The target was a uracil-DNA glycosylase-like domain-containing protein from Rathayibacter iranicus: MLDRQQSSVPLRAWREGLLARRARKDPDVAVPNFDSAEAGIHARALVLLESPSPRADDGAGSGFVSVDNNDATAATAWTLRTEAGLHEHTLLWNIVPWYLGSVRAPNASEIQQGALELQRLLPLLPDLRVVVTSGAQPTEGWAKHIAPSISHGPTVINSWHPSQRSMNQAGKRDHLLRAFERAAQLAE

The starting design was an 87-residue minibinder: MENIVKDIVDILNYLVKGEEKDEKEIGKKLIKSLKKSDLKSAEGIKKALIEIKKKFKKIGKTIKDKKIREEILDDLEFQIFMAEKNM

Predicted starting complex, target first:
Amino acid sequence: MLDRQQSSVPLRAWREGLLARRARKDPDVAVPNFDSAEAGIHARALVLLESPSPRADDGAGSGFVSVDNNDATAATAWTLRTEAGLHEHTLLWNIVPWYLGSVRAPNASEIQQGALELQRLLPLLPDLRVVVTSGAQPTEGWAKHIAPSISHGPTVINSWHPSQRSMNQAGKRDHLLRAFERAAQLAE
Amino acid sequence: MENIVKDIVDILNYLVKGEEKDEKEIGKKLIKSLKKSDLKSAEGIKKALIEIKKKFKKIGKTIKDKKIREEILDDLEFQIFMAEKNM
């Protein structure tokens, strides 16, 4: 428990830096905390989604949003990660790390800006071996903005967004399950 | 190529088989557009996917559940990425 929290300190600092930079243009910006049950700086696998879900009925105004509070997509991804054995040494995050304010895809500028922030994150994950880009936005964002900036990066596995609609299609579910199984293998 | 065409049809049929009248009409319109496309070459399939996505962006604005709209757009966009990757 304590060691996990200490390995999260650089990630929390990264998040605070992101908030400070974006608050100049958007004082209401919100970024989820990294889940303390996920890996910290020793992550060997990164599951990269699109953006945080809108806050459901959390309504308290606390300023704390966990990935599991308001994200059916993350819950679906967790089910498949569990089936695939992708637990240990794994971090879940987003190509656009801040809440968009509405149900929509991020635009090209937001993808580019999120990718720049992820470039600041990657040096904090020196053990990273594999990234699963799950959905069109993390897949294209990584390929366009992150892959060119690194010379010996992690293995990248592209797969579907883990929406309930997509995961009800057996071919897409199997594709994502196999991506997570391969990631678990590489993270061992 | 047959798997890519099947995936496109599956995405569009999800709309056609739904309960909402607007979704059904959008799905039928897009399938009609797909039938006019060259589906026998990789380039034709890629072009058809791009045109279907473009048309869905315009006419899918009437879909009341924005989450459904965004999920379908993501599937179409990822299918385009996979078509480009496999060419």

The site combined helices, a strand and loops of the target. Binder helix 4 made most of the contacts, running from the target's Val103–Ala105 loop toward its Thr139 and Asn158. Binder Phe78 lay among target Ala136, Thr139, Asn158, Ser159 and Trp160, while binder Glu71 and Asp75 formed salt bridges with target Arg165 and Lys172, respectively. All structures and binding effects here came from computation, not measurement.

## Variant 1: Asp10→Thr

Set against the starting design, the Asp10→Thr variant was predicted to bind far more weakly. Binder Asp10, in helix 1, had only grazed target Gln169, and the variant could not be placed reliably on the target. So marginal a contact did not explain the loss.

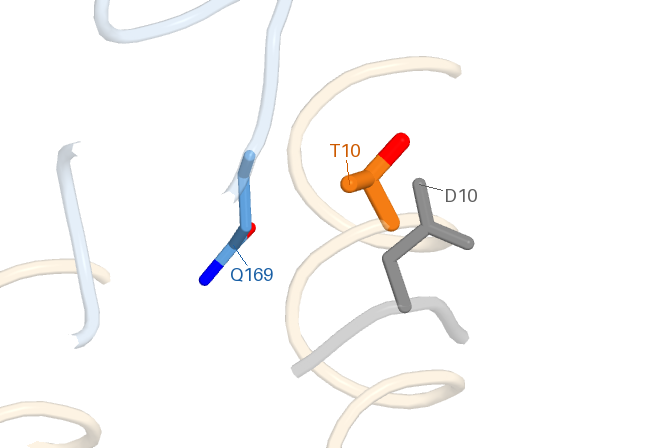
Asp10→Thr is shown near target Gln169, with the old side chain gray, the new one orange and the target blue. Dashes in these pictures mark polar contacts in a single prediction; a bond that most other predictions lack is treated as absent in the text.

## Variant 2: Phe78→Tyr, Gln79→Glu

For Phe78→Tyr with Gln79→Glu, the prediction was greatly weakened binding relative to the running best, still the starting design. Both original residues had rested against target Trp160, and no dependable arrangement emerged for the variant. A hydroxyl and a carboxylate may have been costly to bury there, but their effects could not be separated.

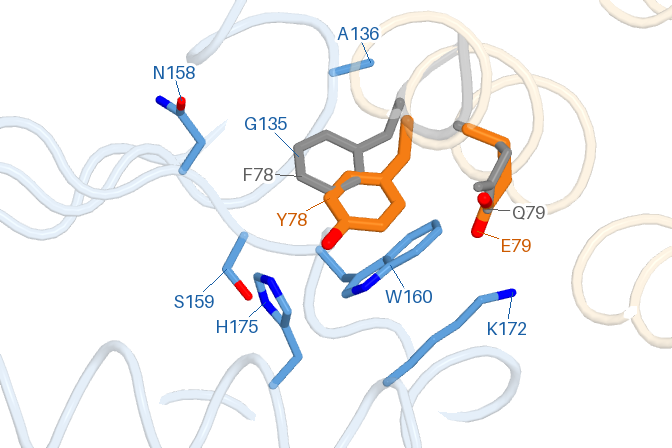
Phe78→Tyr and Gln79→Glu are overlaid on the earlier pose beside target Ala136, Asn158, Ser159 and Trp160.

## Variant 3: Glu70→Arg

Placed in the running best, Glu70→Arg seemed inconsequential for predicted binding and was not kept. In binder helix 4, Glu70 had touched target Arg104 and hydrogen-bonded to the backbone of target Ala105. Arginine lay against both and formed a salt bridge with target Glu50, perhaps merely offsetting the lost hydrogen bond.

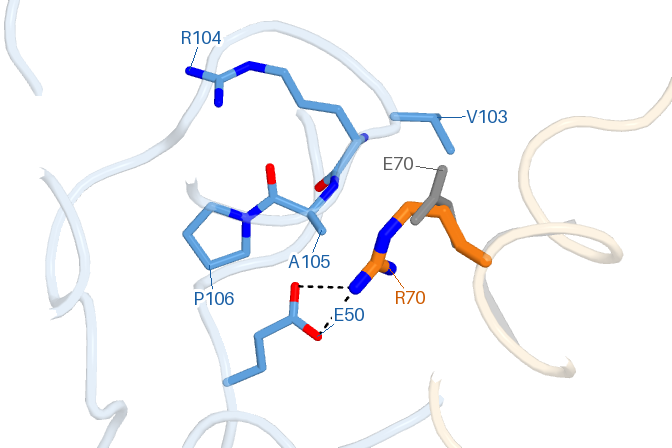
Glu70→Arg is shown with target Glu50, Arg104 and Ala105.

## Variant 4: Gln79→Leu

Carrying Gln79→Leu, the binder was predicted to bind better and became the running best. Both side chains reached from helix 4 to target Trp160, but nonpolar leucine probably suited the indole ring better than a polar amide did. The gain came although binder Phe81 lost contact with target Asn158.

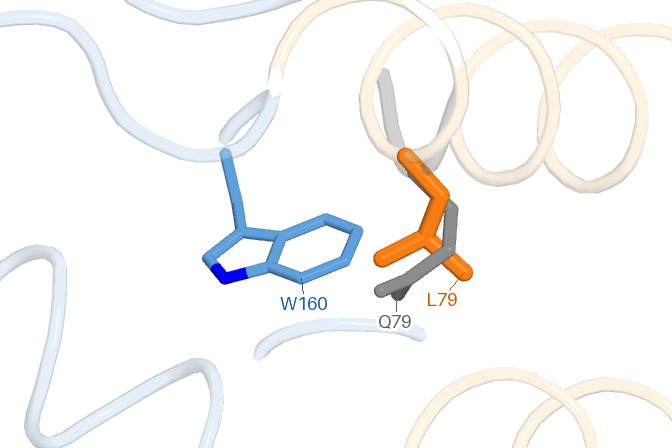
Gln79→Leu is shown beside target Trp160.

## Variant 5: Asp74→Glu, Asp75→Leu, Phe81→Lys

With Asp74→Glu, Asp75→Leu and Phe81→Lys, the modelled interaction was severely undermined. In helix 4, binder Asp74 had hydrogen-bonded to the backbone of target Ala136, binder Asp75 had engaged target Arg165 and Ser166, and binder Phe81 had covered target Thr139 and Ala143. The variant had no credible placement. Leucine could not reproduce the polar bonds of Asp75, though any of the replacements might have been responsible.

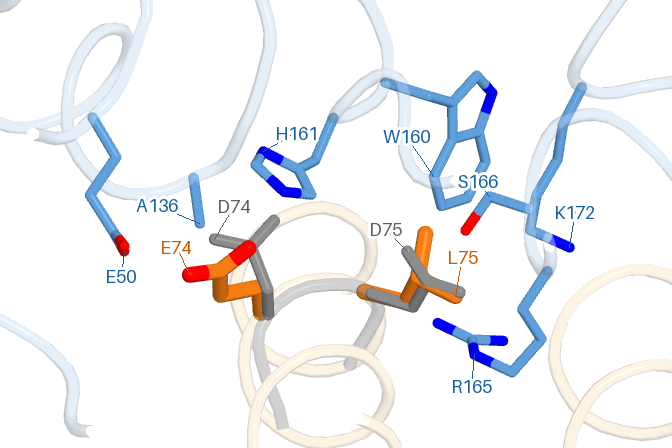
Asp74→Glu and Asp75→Leu are superimposed on the earlier pose near target Ala136, Trp160, Arg165 and Ser166.

## Variant 6: Ile11→Thr, Asn86→Leu

Compared with the running best, the variant with Ile11→Thr and Asn86→Leu was computed to bind more tightly, and both were carried forward with Leu79. In binder helix 1, Ile11 had simply leaned on target Lys172, whereas the threonine hydroxyl hydrogen-bonded to it. Binder position 86 made no lasting target contact before or after, and binder Phe81 regained contact with target Asn158. The hydrogen bond was a plausible cause, but an indirect contribution from Leu86 remained possible.

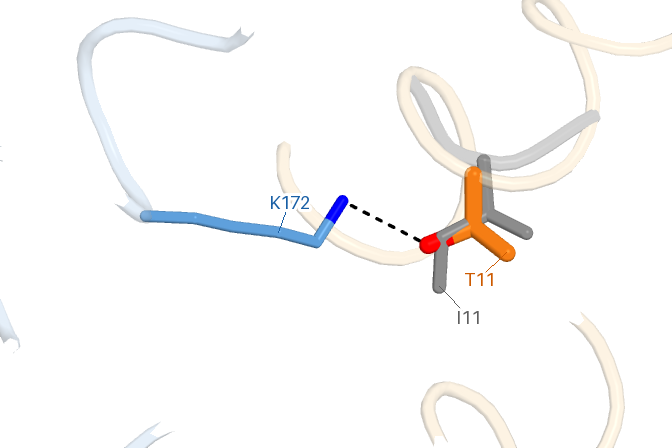
Ile11→Thr is shown beside target Lys172.

## Variant 7: Asp10→Ile, Phe78→Val

For Asp10→Ile with Phe78→Val, predicted binding fell far below the running best. Binder Asp10 had only brushed target Gln169 and Lys172, whereas binder Phe78 had nestled between target Ala136, Trp160 and their neighbours. No trustworthy complex emerged. Valine may have been too small for that space, but replacing Asp10 alone had already proved damaging.

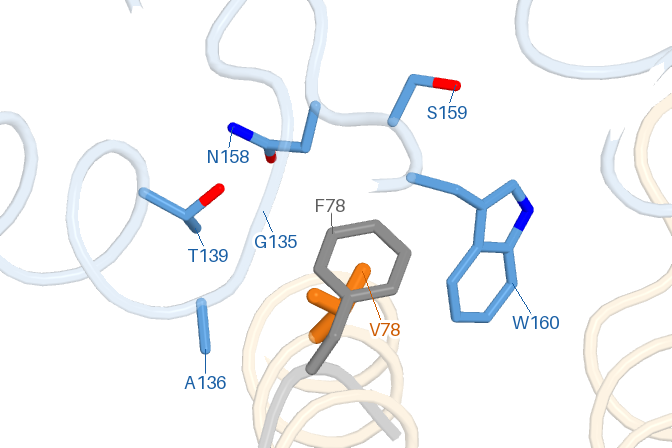
Phe78→Val is shown among target Ala136, Thr139, Asn158, Ser159 and Trp160.

## Variant 8: Asn3→Glu

Asn3→Glu appeared to make little difference to computed binding, and the running best stood. Neither side chain at this helix 1 position held a steady contact with the target. Elsewhere, target Gln169 gained a backbone hydrogen bond with binder Asp10 and a contact with binder Tyr14, without evident benefit.

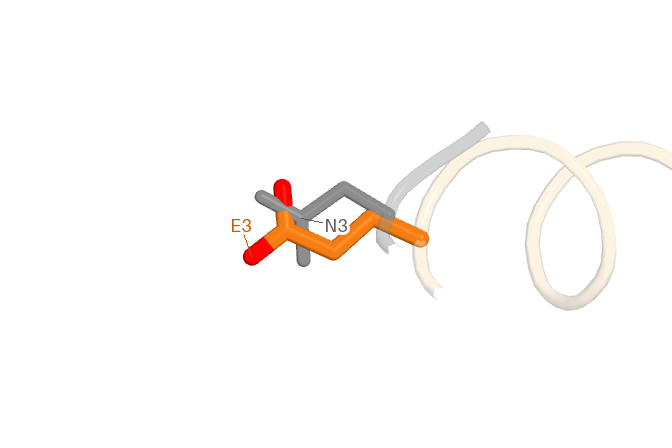
Asn3→Glu is shown with no target residue near enough to draw.

## Variant 9: Tyr14→Leu, Lys85→Ile

Carrying Tyr14→Leu and Lys85→Ile, the binder was expected to bind like the running best, so neither was retained. Binder Leu14 preserved tyrosine's contact with target Arg165 and also reached target Gln169, which gained a backbone hydrogen bond with binder Asp10. Binder Lys85 had hydrogen-bonded to target Asn158, which isoleucine scarcely reached. These changes may have been minor or may have cancelled.

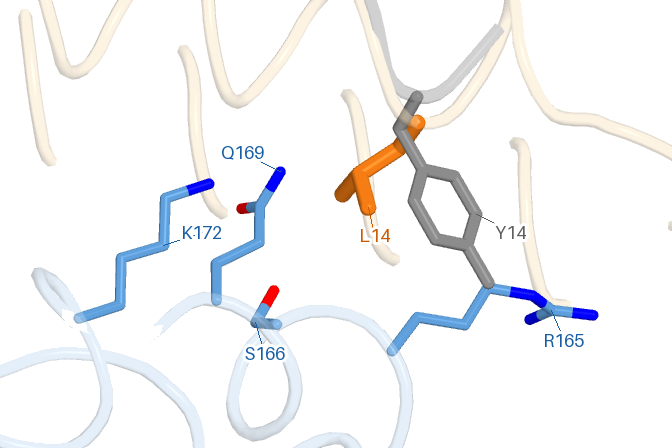
Tyr14→Leu is shown near target Arg165 and Gln169.

## Variant 10: Ile59→Asn, Asp74→Lys

Ile59→Asn and Asp74→Lys together sharply undermined the predicted interaction relative to the running best. Binder Asp74 had sat near the like charge of target Glu50. Lysine made a salt bridge there and touched target Ala105, but surrendered the packing and backbone hydrogen bond with target Ala136. Neighbouring contacts also shifted, with binder Glu70 losing its hydrogen bond to target Ala105.

Aspartate's fit may have mattered more than charge pairing. However, binder position 59, in helix 3, had no persistent target contact in either form, and a polar residue there could have disturbed the fold.

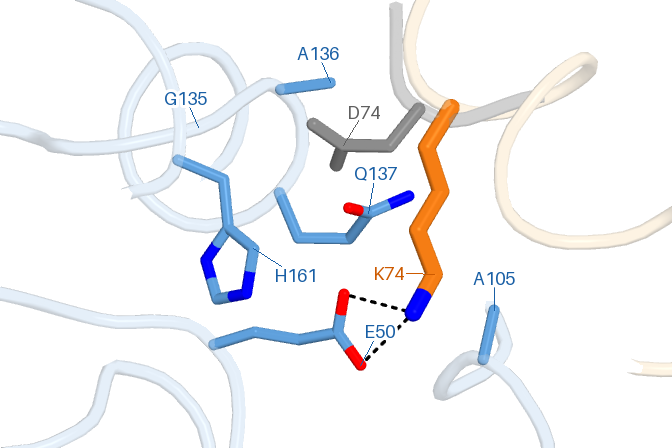
Asp74→Lys is shown with target Glu50, Ala105 and Ala136.

## Variant 11: Tyr14→Phe, Asp75→Glu, Glu77→Asp

Against the running best, the variant combining Tyr14→Phe, Asp75→Glu and Glu77→Asp was predicted to bind far more weakly. Binder Tyr14 had touched target Arg165, binder Asp75 had bonded to target Ser166 and Lys172, and binder Glu77 had hydrogen-bonded to target Gln137. The variant's position was uncertain. Since every charge was conserved, the reach of the acidic side chains may have mattered, although no replacement was isolated.

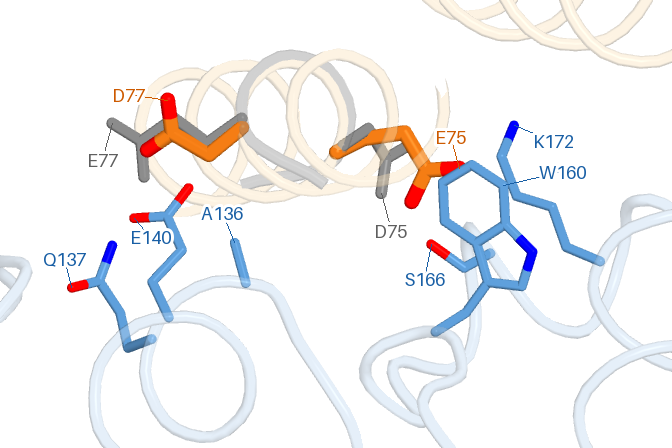
Asp75→Glu and Glu77→Asp are overlaid on the earlier pose near target Gln137, Glu140, Ser166 and Lys172.

## Variant 12: Asp7→Tyr

For Asp7→Tyr, predicted binding was essentially unchanged, and the running best remained. In binder helix 1, Asp7 had touched target Trp160, and the larger tyrosine additionally reached target Gly171 and Lys172. Meanwhile, binder Lys85 lost its hydrogen bond to target Asn158. Broader contact brought no clear net gain.

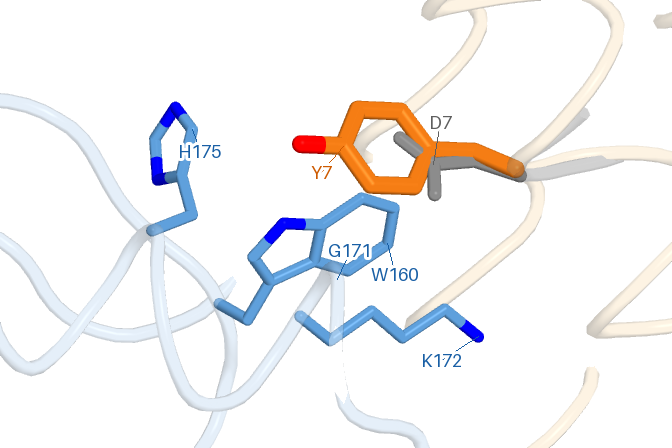
Asp7→Tyr is shown with target Trp160, Gly171 and Lys172.

## Variant 13: Lys67→Thr, Phe78→Trp, Phe81→Glu

Introduced into the running best, Lys67→Thr, Phe78→Trp and Phe81→Glu seemed highly unfavorable to modelled binding. Binder Lys67 had only skimmed target Val103, while both phenylalanines had lain against target Thr139 and Asn158. No reliable binding geometry was found. Tryptophan may have crowded the site, or glutamate may have sacrificed useful nonpolar packing.

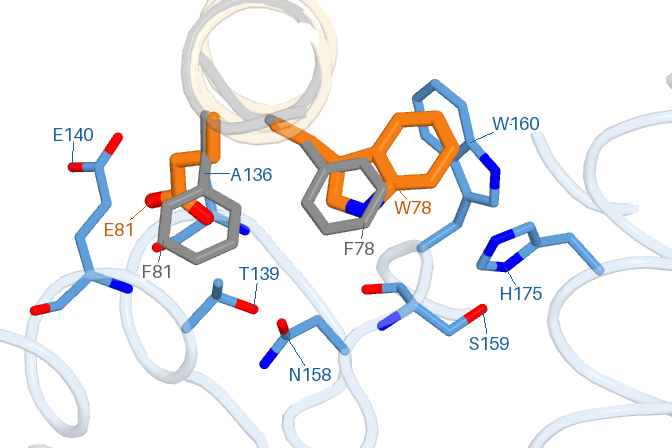
Phe78→Trp and Phe81→Glu are superimposed on the earlier pose beside target Thr139, Glu140, Asn158 and Trp160.

## Variant 14: Tyr14→Thr, Glu70→His, Glu71→Ser

Carrying Tyr14→Thr, Glu70→His and Glu71→Ser, the binder was predicted to bind better than the running best and took its place. Binder Thr14 kept the contact with target Arg165 and added target Gln169. Binder His70 gave up glutamate's backbone hydrogen bond to target Ala105, but hydrogen-bonded to target Glu50 and settled against target Arg104, Ala105 and His161.

Binder Glu71 had touched target Ser163 and paired with target Arg165. Serine instead hydrogen-bonded to Ser163, while Glu23 of binder helix 2 took over the salt bridge. The reorganized polar network plausibly fitted better, but the credit belonged to the replacements as a group.

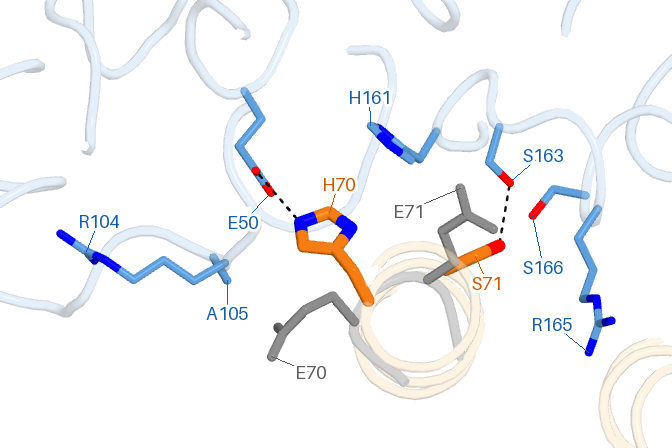
Glu70→His and Glu71→Ser are shown with target Glu50, Arg104, His161, Ser163 and Arg165.

## Variant 15: Asp7→Tyr, Ile68→Lys, Glu77→Ile

With Asp7→Tyr, Ile68→Lys and Glu77→Ile, the computed interaction was weakened relative to the running best. Binder Tyr7 again extended from target Trp160 to Gly171 and Lys172. Binder Lys68 kept isoleucine's contact with target Arg165, while binder Ile77 traded a hydrogen bond with target Gln137 for contact with target Ala136. Target Arg165 switched partners from binder Glu23 to Asp65, and binder Thr14 and His70 lost touch with target Gln169 and His161, respectively. Since Asp7→Tyr alone had been neutral in an earlier design, the other replacements were likelier causes.

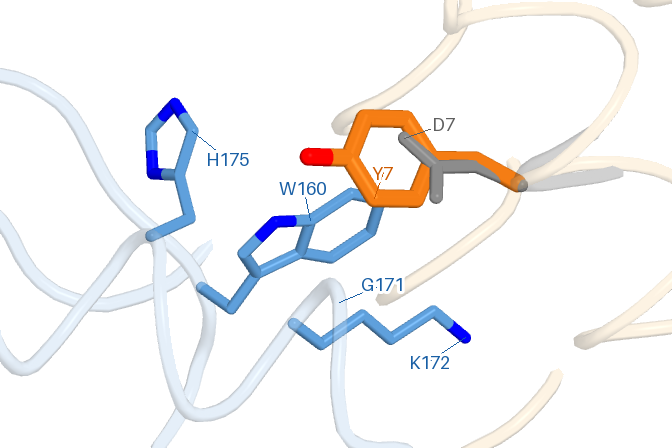
Asp7→Tyr is shown near target Trp160, Gly171, Lys172 and His175.

## The resulting design

Variant 14 was the best overall: MENIVKDIVDTLNTLVKGEEKDEKEIGKKLIKSLKKSDLKSAEGIKKALIEIKKKFKKIGKTIKDKKIRHSILDDLEFLIFMAEKLM

It carried Ile11→Thr, Tyr14→Thr, Glu70→His, Glu71→Ser, Gln79→Leu and Asn86→Leu. Its interface was modelled with confidence, and it was predicted to bind far better than the starting design.

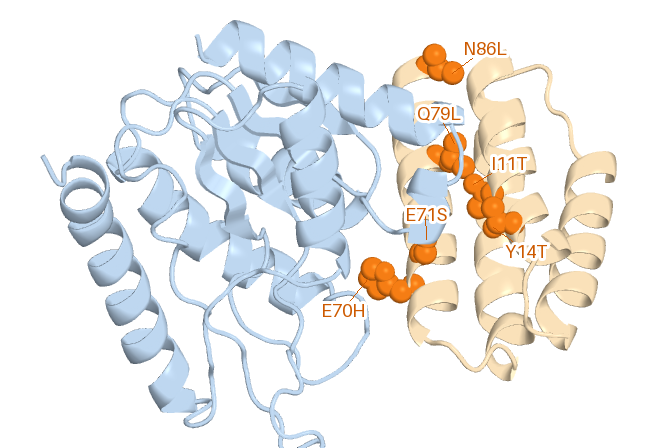
The final complex is shown with the target pale blue, the binder pale orange and the replaced side chains as orange spheres.

The predictions favored a binder whose helix 4 presented nonpolar side chains around target Trp160 and Thr139: Phe78, Leu79, Phe81 and Met82. Leu79 was the only improvement isolated by a single replacement. Alongside this patch, the favored design retained Asp74 for the backbone of target Ala136, Asp75 for target Ser166 and Lys172, and Glu77 for target Gln137.

At the margins, the predictions favored, in combination, polar side chains: binder Thr11 at target Lys172, binder His70 at target Glu50, binder Ser71 at target Ser163, and binder Thr14 and Glu23 at target Arg165. They argued against replacing binder Asp10, for unclear reasons. On evidence from combined replacements only, they also discouraged altering binder Phe78, placing a charge at binder position 81, or changing the length or charge of binder residues 74, 75 and 77.